# Side-chain changes in a nanobody designed against Bacillus cereus group 3-oxoacyl-ACP synthase

Target sequence, listed as 3-oxoacyl-ACP synthase and possibly a single domain: MGINELIEEQTKIKRPILTPEEQEIIEKKIIDSYTSESEILLTYFEDGRLLTCYMTVVNMNSLKRSITCTDPYHNKIKINFKDIIHIQ

Starting nanobody (VHH) sequence: QVQLQESGGGLVQAGGSLRLSCVASGRISPLSTMVWFRQAPGKERKFVAAILLGNPNYAESVKGRFTISRDNAKNTVHLQMNSLKPEDTAVYYCHSQPPWSDDSYWGKGTQVTVSS

This is the structural model for those sequences.
């Protein structure tokens, strides 16, 4: 229990820095998912880790700079734009 | 790096109409929120309207009278203002909030004066 937490802290990474070109590609894929209701494979940053999940973009919150997605189990997940790293 | 330039303000009689434009000097992400704010003399800057991906949002005081629109190809945002009231008198500012950073951009403003 405690040693697993210590290992997790020692293996955390910093948020990756995206190029403008990478950002534009992600923007297009988010728009396509939102408008066509299509599933995407999204990688996002959370607490020093990268997580990859199938998601469909269902809403965008302009004031909070975030998207709302649903996973295959119909859970709603809010992800900040700056935490979106890659979309397949 | 992006500069915003408002135009279309002026003096108009109550009940009249004006169309404001805001032109950006560089690329604005289609996922940037474009916002109109206004500031009356001696008052705080207040939200008027916002648009993201064709989805507008309005302050209650302007619903049904104002229409925001965006032309991404021309890097332009418009605010069509109808049924103007003296209470709409203010400097109107264009504002852009890009998705990837906390940075934001403001225009210099355009004066709208509605006479009774």
């Amino acid at each position: 229990m405690g040693i697993n937490e210590l290992i997790e802290e020692q293996t955390k990474i910093k948020r990756p820095i995206l190029t403008p070109e990478e950002q534009e590609i992600i923007e297009k894929k988010i728009i396509d998912s939102y408008t066509s209701e299509s599933e995407i494979l999204l990688t996002y940053f959370e607490d020093g880790r990268l997580l990859t999940c199938y998601m469909t973009v269902v809403n965008m919150n302009s004031l909070k700079r975030s998207i709302t997605c649903t996973d295959p189990y119909h859970n709603k997940i809010k992800i900040n734009f700056k935490d979106i790293i890659h979309i397949q | 790096q992006v500069q915003l330039q408002e135009s279309g303000g002026g003096l108009v009689q109550a009940g009249g109409s004006l169309r404001l434009s805001c032109v950006a000097s560089g690329r604005i992400s289609p996922l940037s929120t474009m916002v109109w704010f206004r500031q009356a003399p001696g008052k705080e800057r207040k939200f008027v309207a916002a648009i993201l991906l064709g989805n507008p949002n309005y302050a209650e005081s302007v619903k049904g009278r104002f229409t925001i629109s965006r032309d991404n190809a021309k890097n332009t945002v418009h605010l069509q203002m109808n049924s103007l009231k003296p209470e709409d008198t203010a400097v109107y500012y264009c504002h852009s909030q890009p998705p990837w950073s906390d940075d934001s951009y403001w225009g210099k403003g355009t004066q709208v004066t509605v006479s009774s």

The target site comprised helical residues (Q23, I26, E27, I30, I31, Y34, T35, F81, K82), strand residues (N59, M60, N61, R65) and loop residues (L18, S62, L63, I84), mixing hydrophobic surface with polar and charged groups. The binder met it with all three CDR loops. Numbering runs sequentially along each chain and follows no antibody scheme.

All structures and outcomes were computed from models of the interface, and none was measured. Each design was made from the running best, initially the starting nanobody, and compared with it.

## L52→W

With L52→W in CDR2, the design came out about level in the prediction. Tryptophan lay against target M60 and S62, as leucine had. The larger ring found no new partner, while binder L31, T33 and L53 lost their packing on target I30, S62 and M60, respectively. The change was not kept.

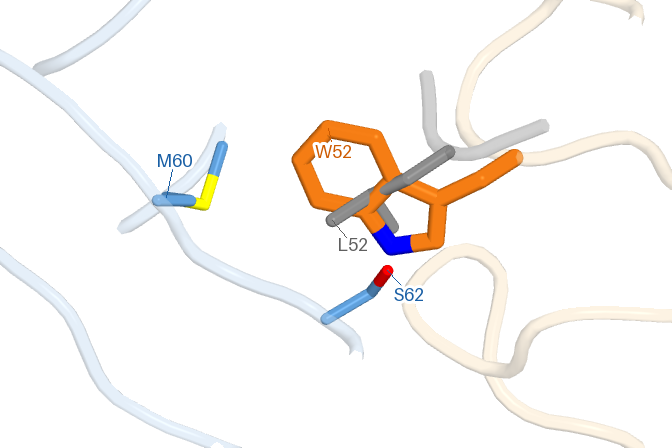
L52→W beside target M60 and S62, with the old side chain gray, the new one orange and target residues blue. Each close-up shows one of several predicted models, with close polar atoms joined by dashes; some don't hold up in repeat predictions, and the text doesn't count them.

## L31→F and W100→I

Combining L31→F in CDR1 with W100→I in CDR3 made the modelled interaction much weaker, and the binder could not be placed reliably. L31 had packed against target E27, I30, I31, M60 and F81. W100 had covered target L18, Q23, I26, E27 and F81 and hydrogen-bonded to E27. Both replacements were hydrophobic, so shape or the lost hydrogen bond may have mattered, but their effects could not be separated.

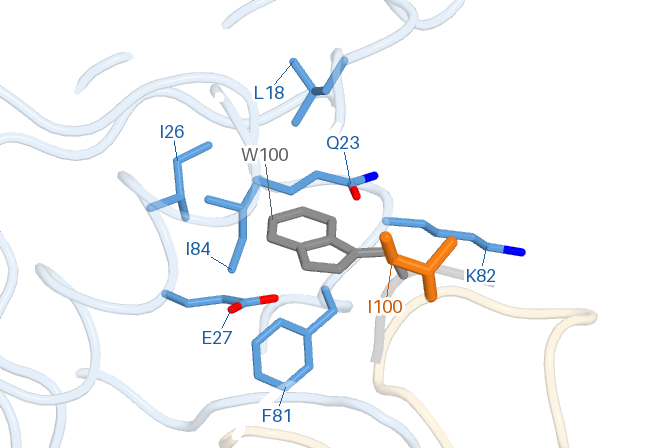
W100→I laid onto the earlier pose, with target L18, Q23, I26, E27 and F81.

## L52→A and N55→Y

The CDR2 pair L52→A and N55→Y came out far behind in the prediction, with no dependable binding geometry. Alanine removed most of the side chain that had met target M60 and S62, and tyrosine added bulk where N55 had only grazed target Y34. Either lost packing or crowding could have been responsible.

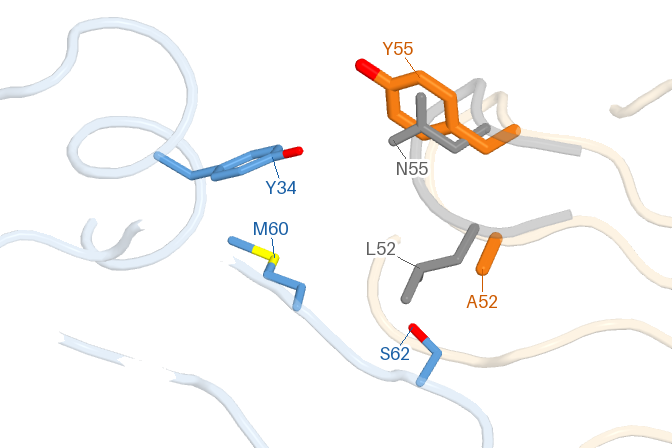
L52→A and N55→Y near target Y34, M60 and S62.

## P99→A

P99→A in CDR3 weakened the modelled interaction. Alanine still packed against target F81, so the contacts did not explain the loss. Proline restricts the backbone, and it may have held the loop in a shape that positioned the neighbouring W100.

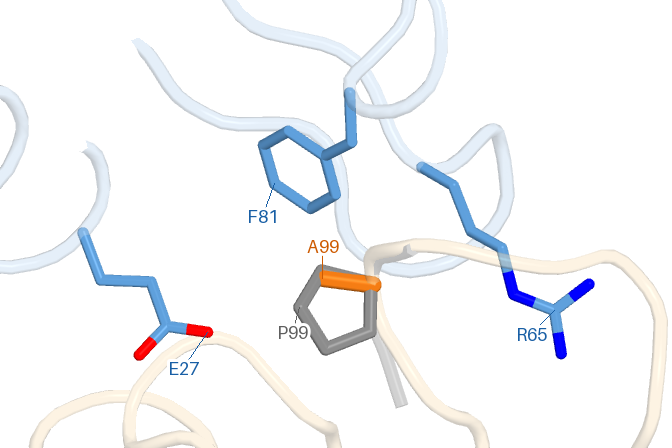
P99→A with target E27, R65 and F81.

## L52→S and W100→T

Together, L52→S and W100→T put the design far behind in the prediction and left its placement uncertain. Small hydroxyl-bearing side chains replaced the leucine on target M60 and the tryptophan spanning target L18, I26 and F81. The pair probably buried much less hydrophobic surface, although the share due to each change was unknown.

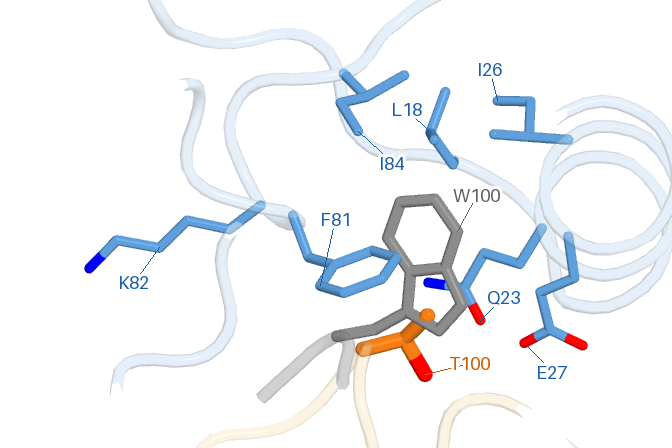
W100→T laid onto the earlier pose, with target L18, Q23, I26, E27 and F81.

## T33→Q

The modelled interaction got stronger with T33→Q in CDR1. Threonine had simply packed against target S62, whereas the glutamine residue made a backbone hydrogen bond with it. Binder L31 and D103 gained backbone hydrogen bonds with target S62 and R65, respectively, while binder L52 left S62 and binder D102 lost its salt bridge to R65. The longer polar side chain may have let the binder settle into better hydrogen bonding along this edge of the site. This design became the running best.

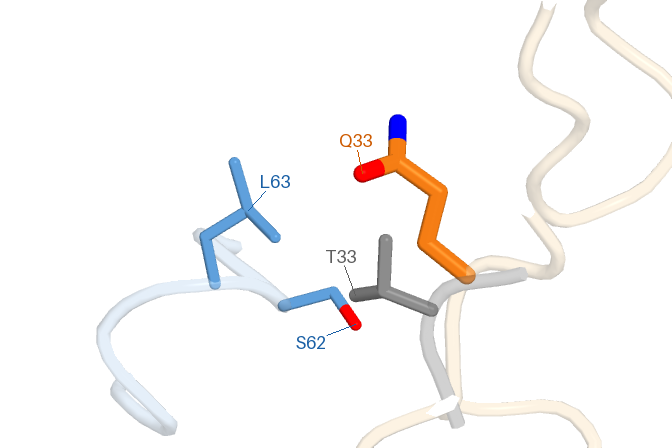
T33→Q beside target S62 and L63.

## R27→G and S104→H

R27→G in CDR1 with S104→H in CDR3 left the modelled interaction much weaker. Binder R27 had formed salt bridges with target E24 and E27, and S104 had just brushed target R65. Neither replacement held a lasting contact. Binder Q33 shifted to bond with the backbone of target S62 and L63, and binder L31 and S101 lost backbone hydrogen bonds. The missing charge, glycine's flexibility or the larger histidine could each have contributed.

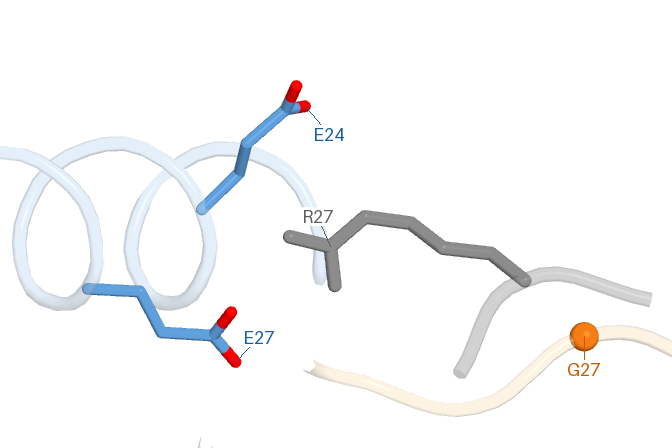
R27→G near target E24 and E27.

## P30→L and W100→L

The design carrying P30→L in CDR1 and W100→L fell far behind in the prediction, without a reliable placement. Binder P30 had rested on target I31, and W100 in the running best also reached target I84. Leucine offers neither proline's backbone constraint nor tryptophan's broad ring and hydrogen-bond donor, and either loss may have counted.

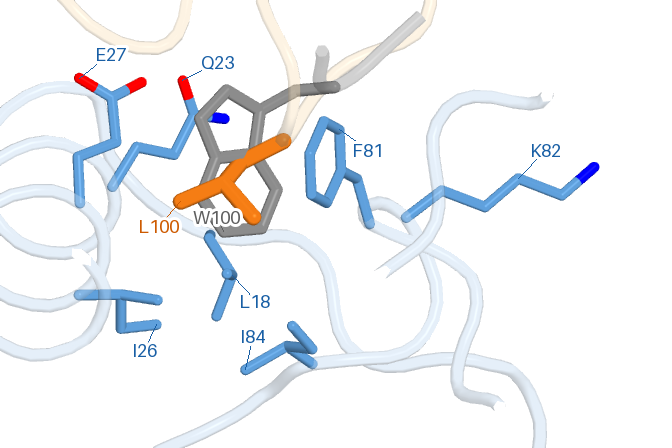
W100→L with target L18, Q23, I26, E27, F81 and I84.

## S29→M

S29→M alone, in CDR1, greatly weakened the modelled interaction, and no trustworthy arrangement emerged. Serine had hydrogen-bonded to target E27. Methionine is longer and has no hydroxyl to offer a carboxylate, which suggested that this position suited a small hydrogen-bond donor.

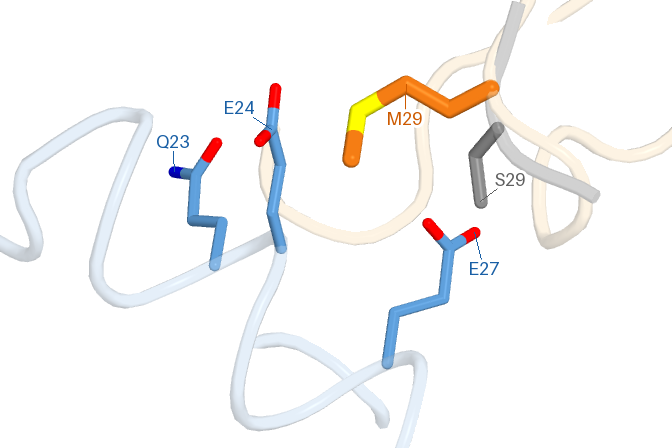
S29→M near target Q23, E24 and E27.

## W100→K

With W100→K, the design came out far behind in the prediction and could not be positioned with confidence. Lysine could in principle pair with target E27, but its thin, charged side chain is a poor substitute for a ring covering target L18, I26, F81 and I84. This single change isolated the importance of W100. The need for a broad aromatic surface would also fit the earlier isoleucine, threonine and leucine designs.

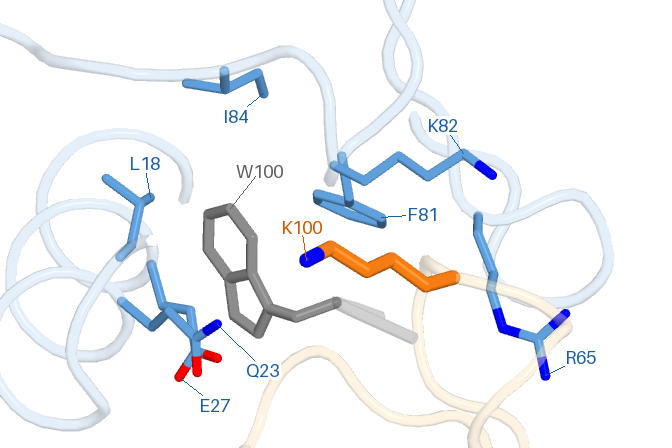
W100→K laid onto the earlier pose, with target L18, Q23, E27, F81 and I84.

## S29→L and L31→M

Under S29→L and L31→M, the modelled interaction got much weaker and the binder's position was unresolved. Leucine at 29, like methionine before it, could not supply serine's hydrogen bond to target E27. That might have sufficed, so the effect of a flexible methionine at 31, against target I30, I31, M60 and F81, remained unknown.

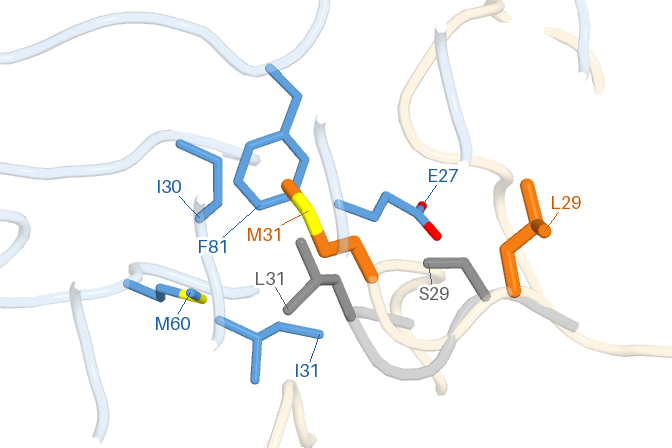
L31→M and S29→L with target E27, I30, I31, M60 and F81.

## L53→F and N57→D

The CDR2 changes L53→F and N57→D brought the design out ahead in the prediction. Phenylalanine kept leucine's packing on target I31, Y34 and M60 and extended it to T35. N57 had made no persistent contact, but aspartate hydrogen-bonded to target S62 and packed against L63. A wider ring and a carboxylate acceptor both plausibly suited these partners, though neither was tested alone.

Binder Q33 now bonded to the backbone of target S62 and L63 and lay against R65. Binder R27 lost its salt bridges, which suggested that they were dispensable in this arrangement. Both changes were carried forward with Q33 as the running best.

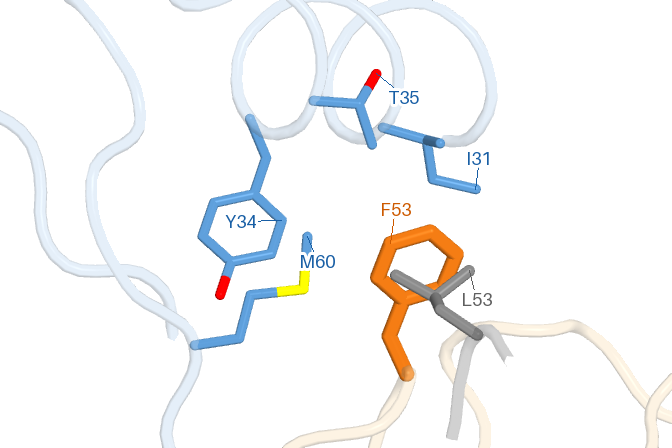
L53→F with target I31, Y34, T35 and M60.

## F53→I and S101→F

F53→I with S101→F in CDR3 produced a much weaker modelled interaction. Isoleucine retained only target M60, giving up I31, Y34 and T35, while F101 kept serine's backbone hydrogen bond to target R65. Binder N55 lost its hydrogen bonds to target N59 and M60. The reduced reach at 53 offered a plausible explanation, but a cost from the bulk at 101 could not be excluded.

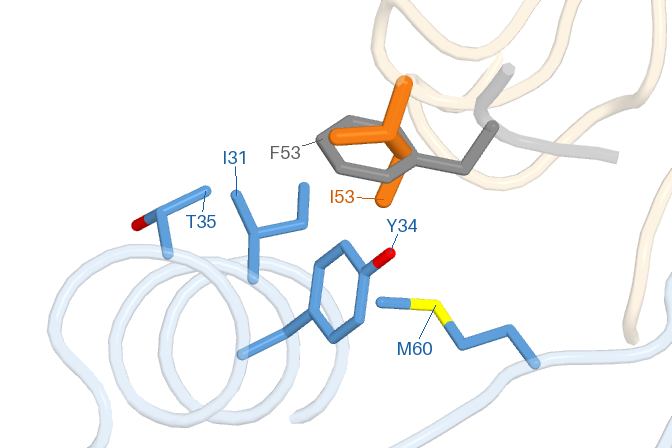
F53→I with target I31, Y34, T35 and M60.

## L31→N and Q97→F

Pairing L31→N with Q97→F in CDR3 sent the design far behind in the prediction, with no credible placement. Asparagine put a polar amide where leucine had met target I30, I31, M60 and F81. Phenylalanine removed the amide of Q97, which had hydrogen-bonded to target R65 and packed against it. Either mismatch might have caused the loss.

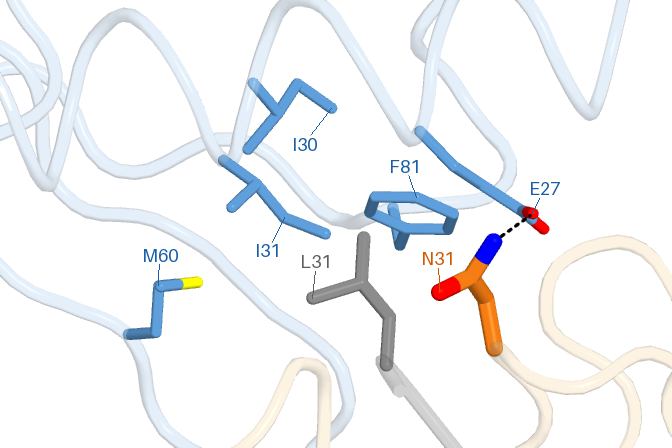
L31→N with target E27, I30, I31, M60 and F81.

## P99→V

The modelled interaction got weaker with P99→V. Valine, like alanine, still touched target F81. Binder R27 regained its salt bridges, but Q33 lost its contacts with target S62, L63 and R65. That neither hydrophobic replacement matched proline again pointed to a role in shaping the loop.

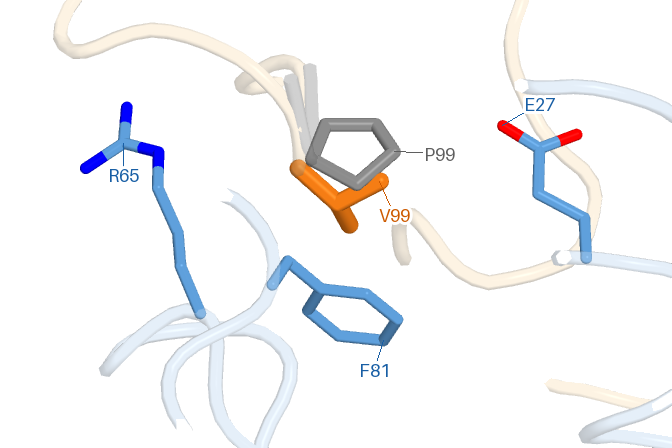
P99→V with target E27, R65 and F81.

## A50→F

A50→F in CDR2 came out far behind in the prediction. Alanine had lightly touched target S62 and L63, yet the much larger phenylalanine made no stable contact. Binder framework residue F47 lost its packing on target L63, and binder Q33 and L52 lost theirs on R65. The ring probably lacked room and displaced its neighbours.

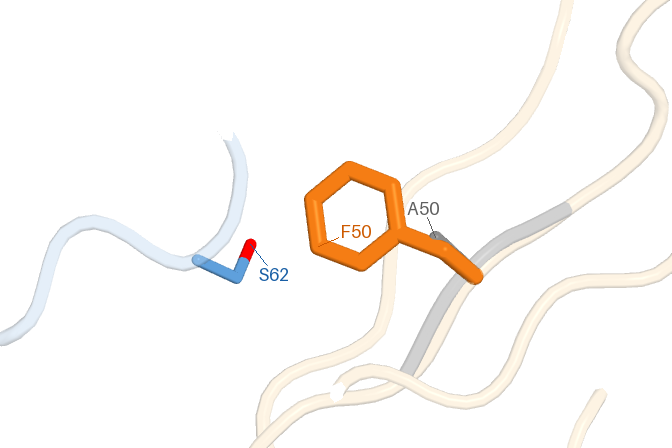
A50→F beside target S62, with the old binder laid onto the new pose.

## Q33→T and P99→N

Q33→T together with P99→N made the modelled interaction much weaker. Threonine returned to packing on target S62, without glutamine's hydrogen bonds to the S62 and L63 backbone or its contact with R65. N99 stayed against target F81, while binder P30 and L52 lost some packing. Earlier single changes had favored both Q33 and P99, so each replacement probably contributed.

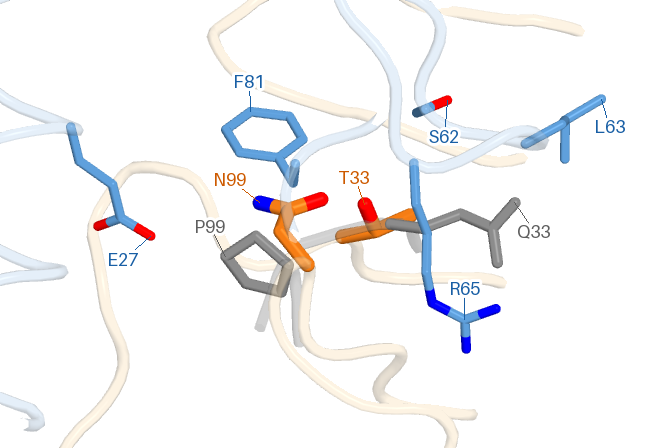
P99→N and Q33→T with target E27, S62, L63, R65 and F81.

## The final design and what the target favors

The best design overall carried T33→Q, L53→F and N57→D. It came out far ahead of the start in the prediction, with moderate confidence in the modelled interface.

Final nanobody sequence: QVQLQESGGGLVQAGGSLRLSCVASGRISPLSQMVWFRQAPGKERKFVAAILFGNPDYAESVKGRFTISRDNAKNTVHLQMNSLKPEDTAVYYCHSQPPWSDDSYWGKGTQVTVSS

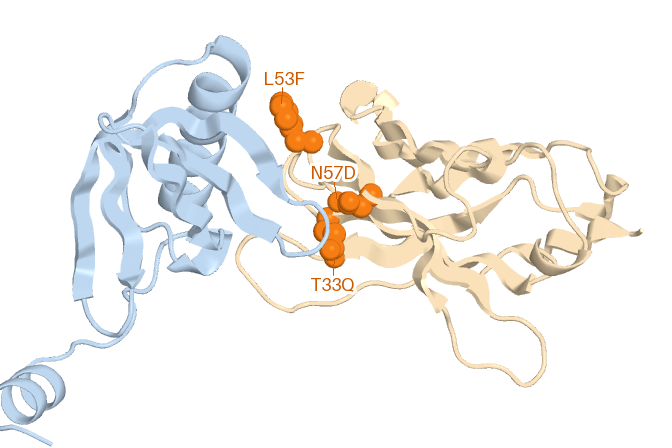
The final complex, with the target pale blue, the binder pale orange and the side chains that differ from the start as orange spheres.

The predictions favored a hydrophobic centre with polar contacts around it. Binder W100 supplied a broad ring over target L18, I26, F81 and I84, apparently supported by a rigid P99. Binder L31, L52 and F53 gathered around target M60, with F53 extending along the helix to Y34 and T35, although the evidence for L31 and F53 came only from paired changes.

At the edges, the models favored a small donor at binder 29 for target E27 and glutamine at 33 for the backbone of target S62 and L63. Aspartate at 57, introduced alongside F53, accepted a hydrogen bond at target S62. Binder Q97, D102 and the CDR3 backbone engaged target R65.

The predictions argued against replacing W100 or P99, putting a larger nonpolar side chain at 29, or adding bulk at 50. Enlarging L52 to tryptophan brought no predicted gain.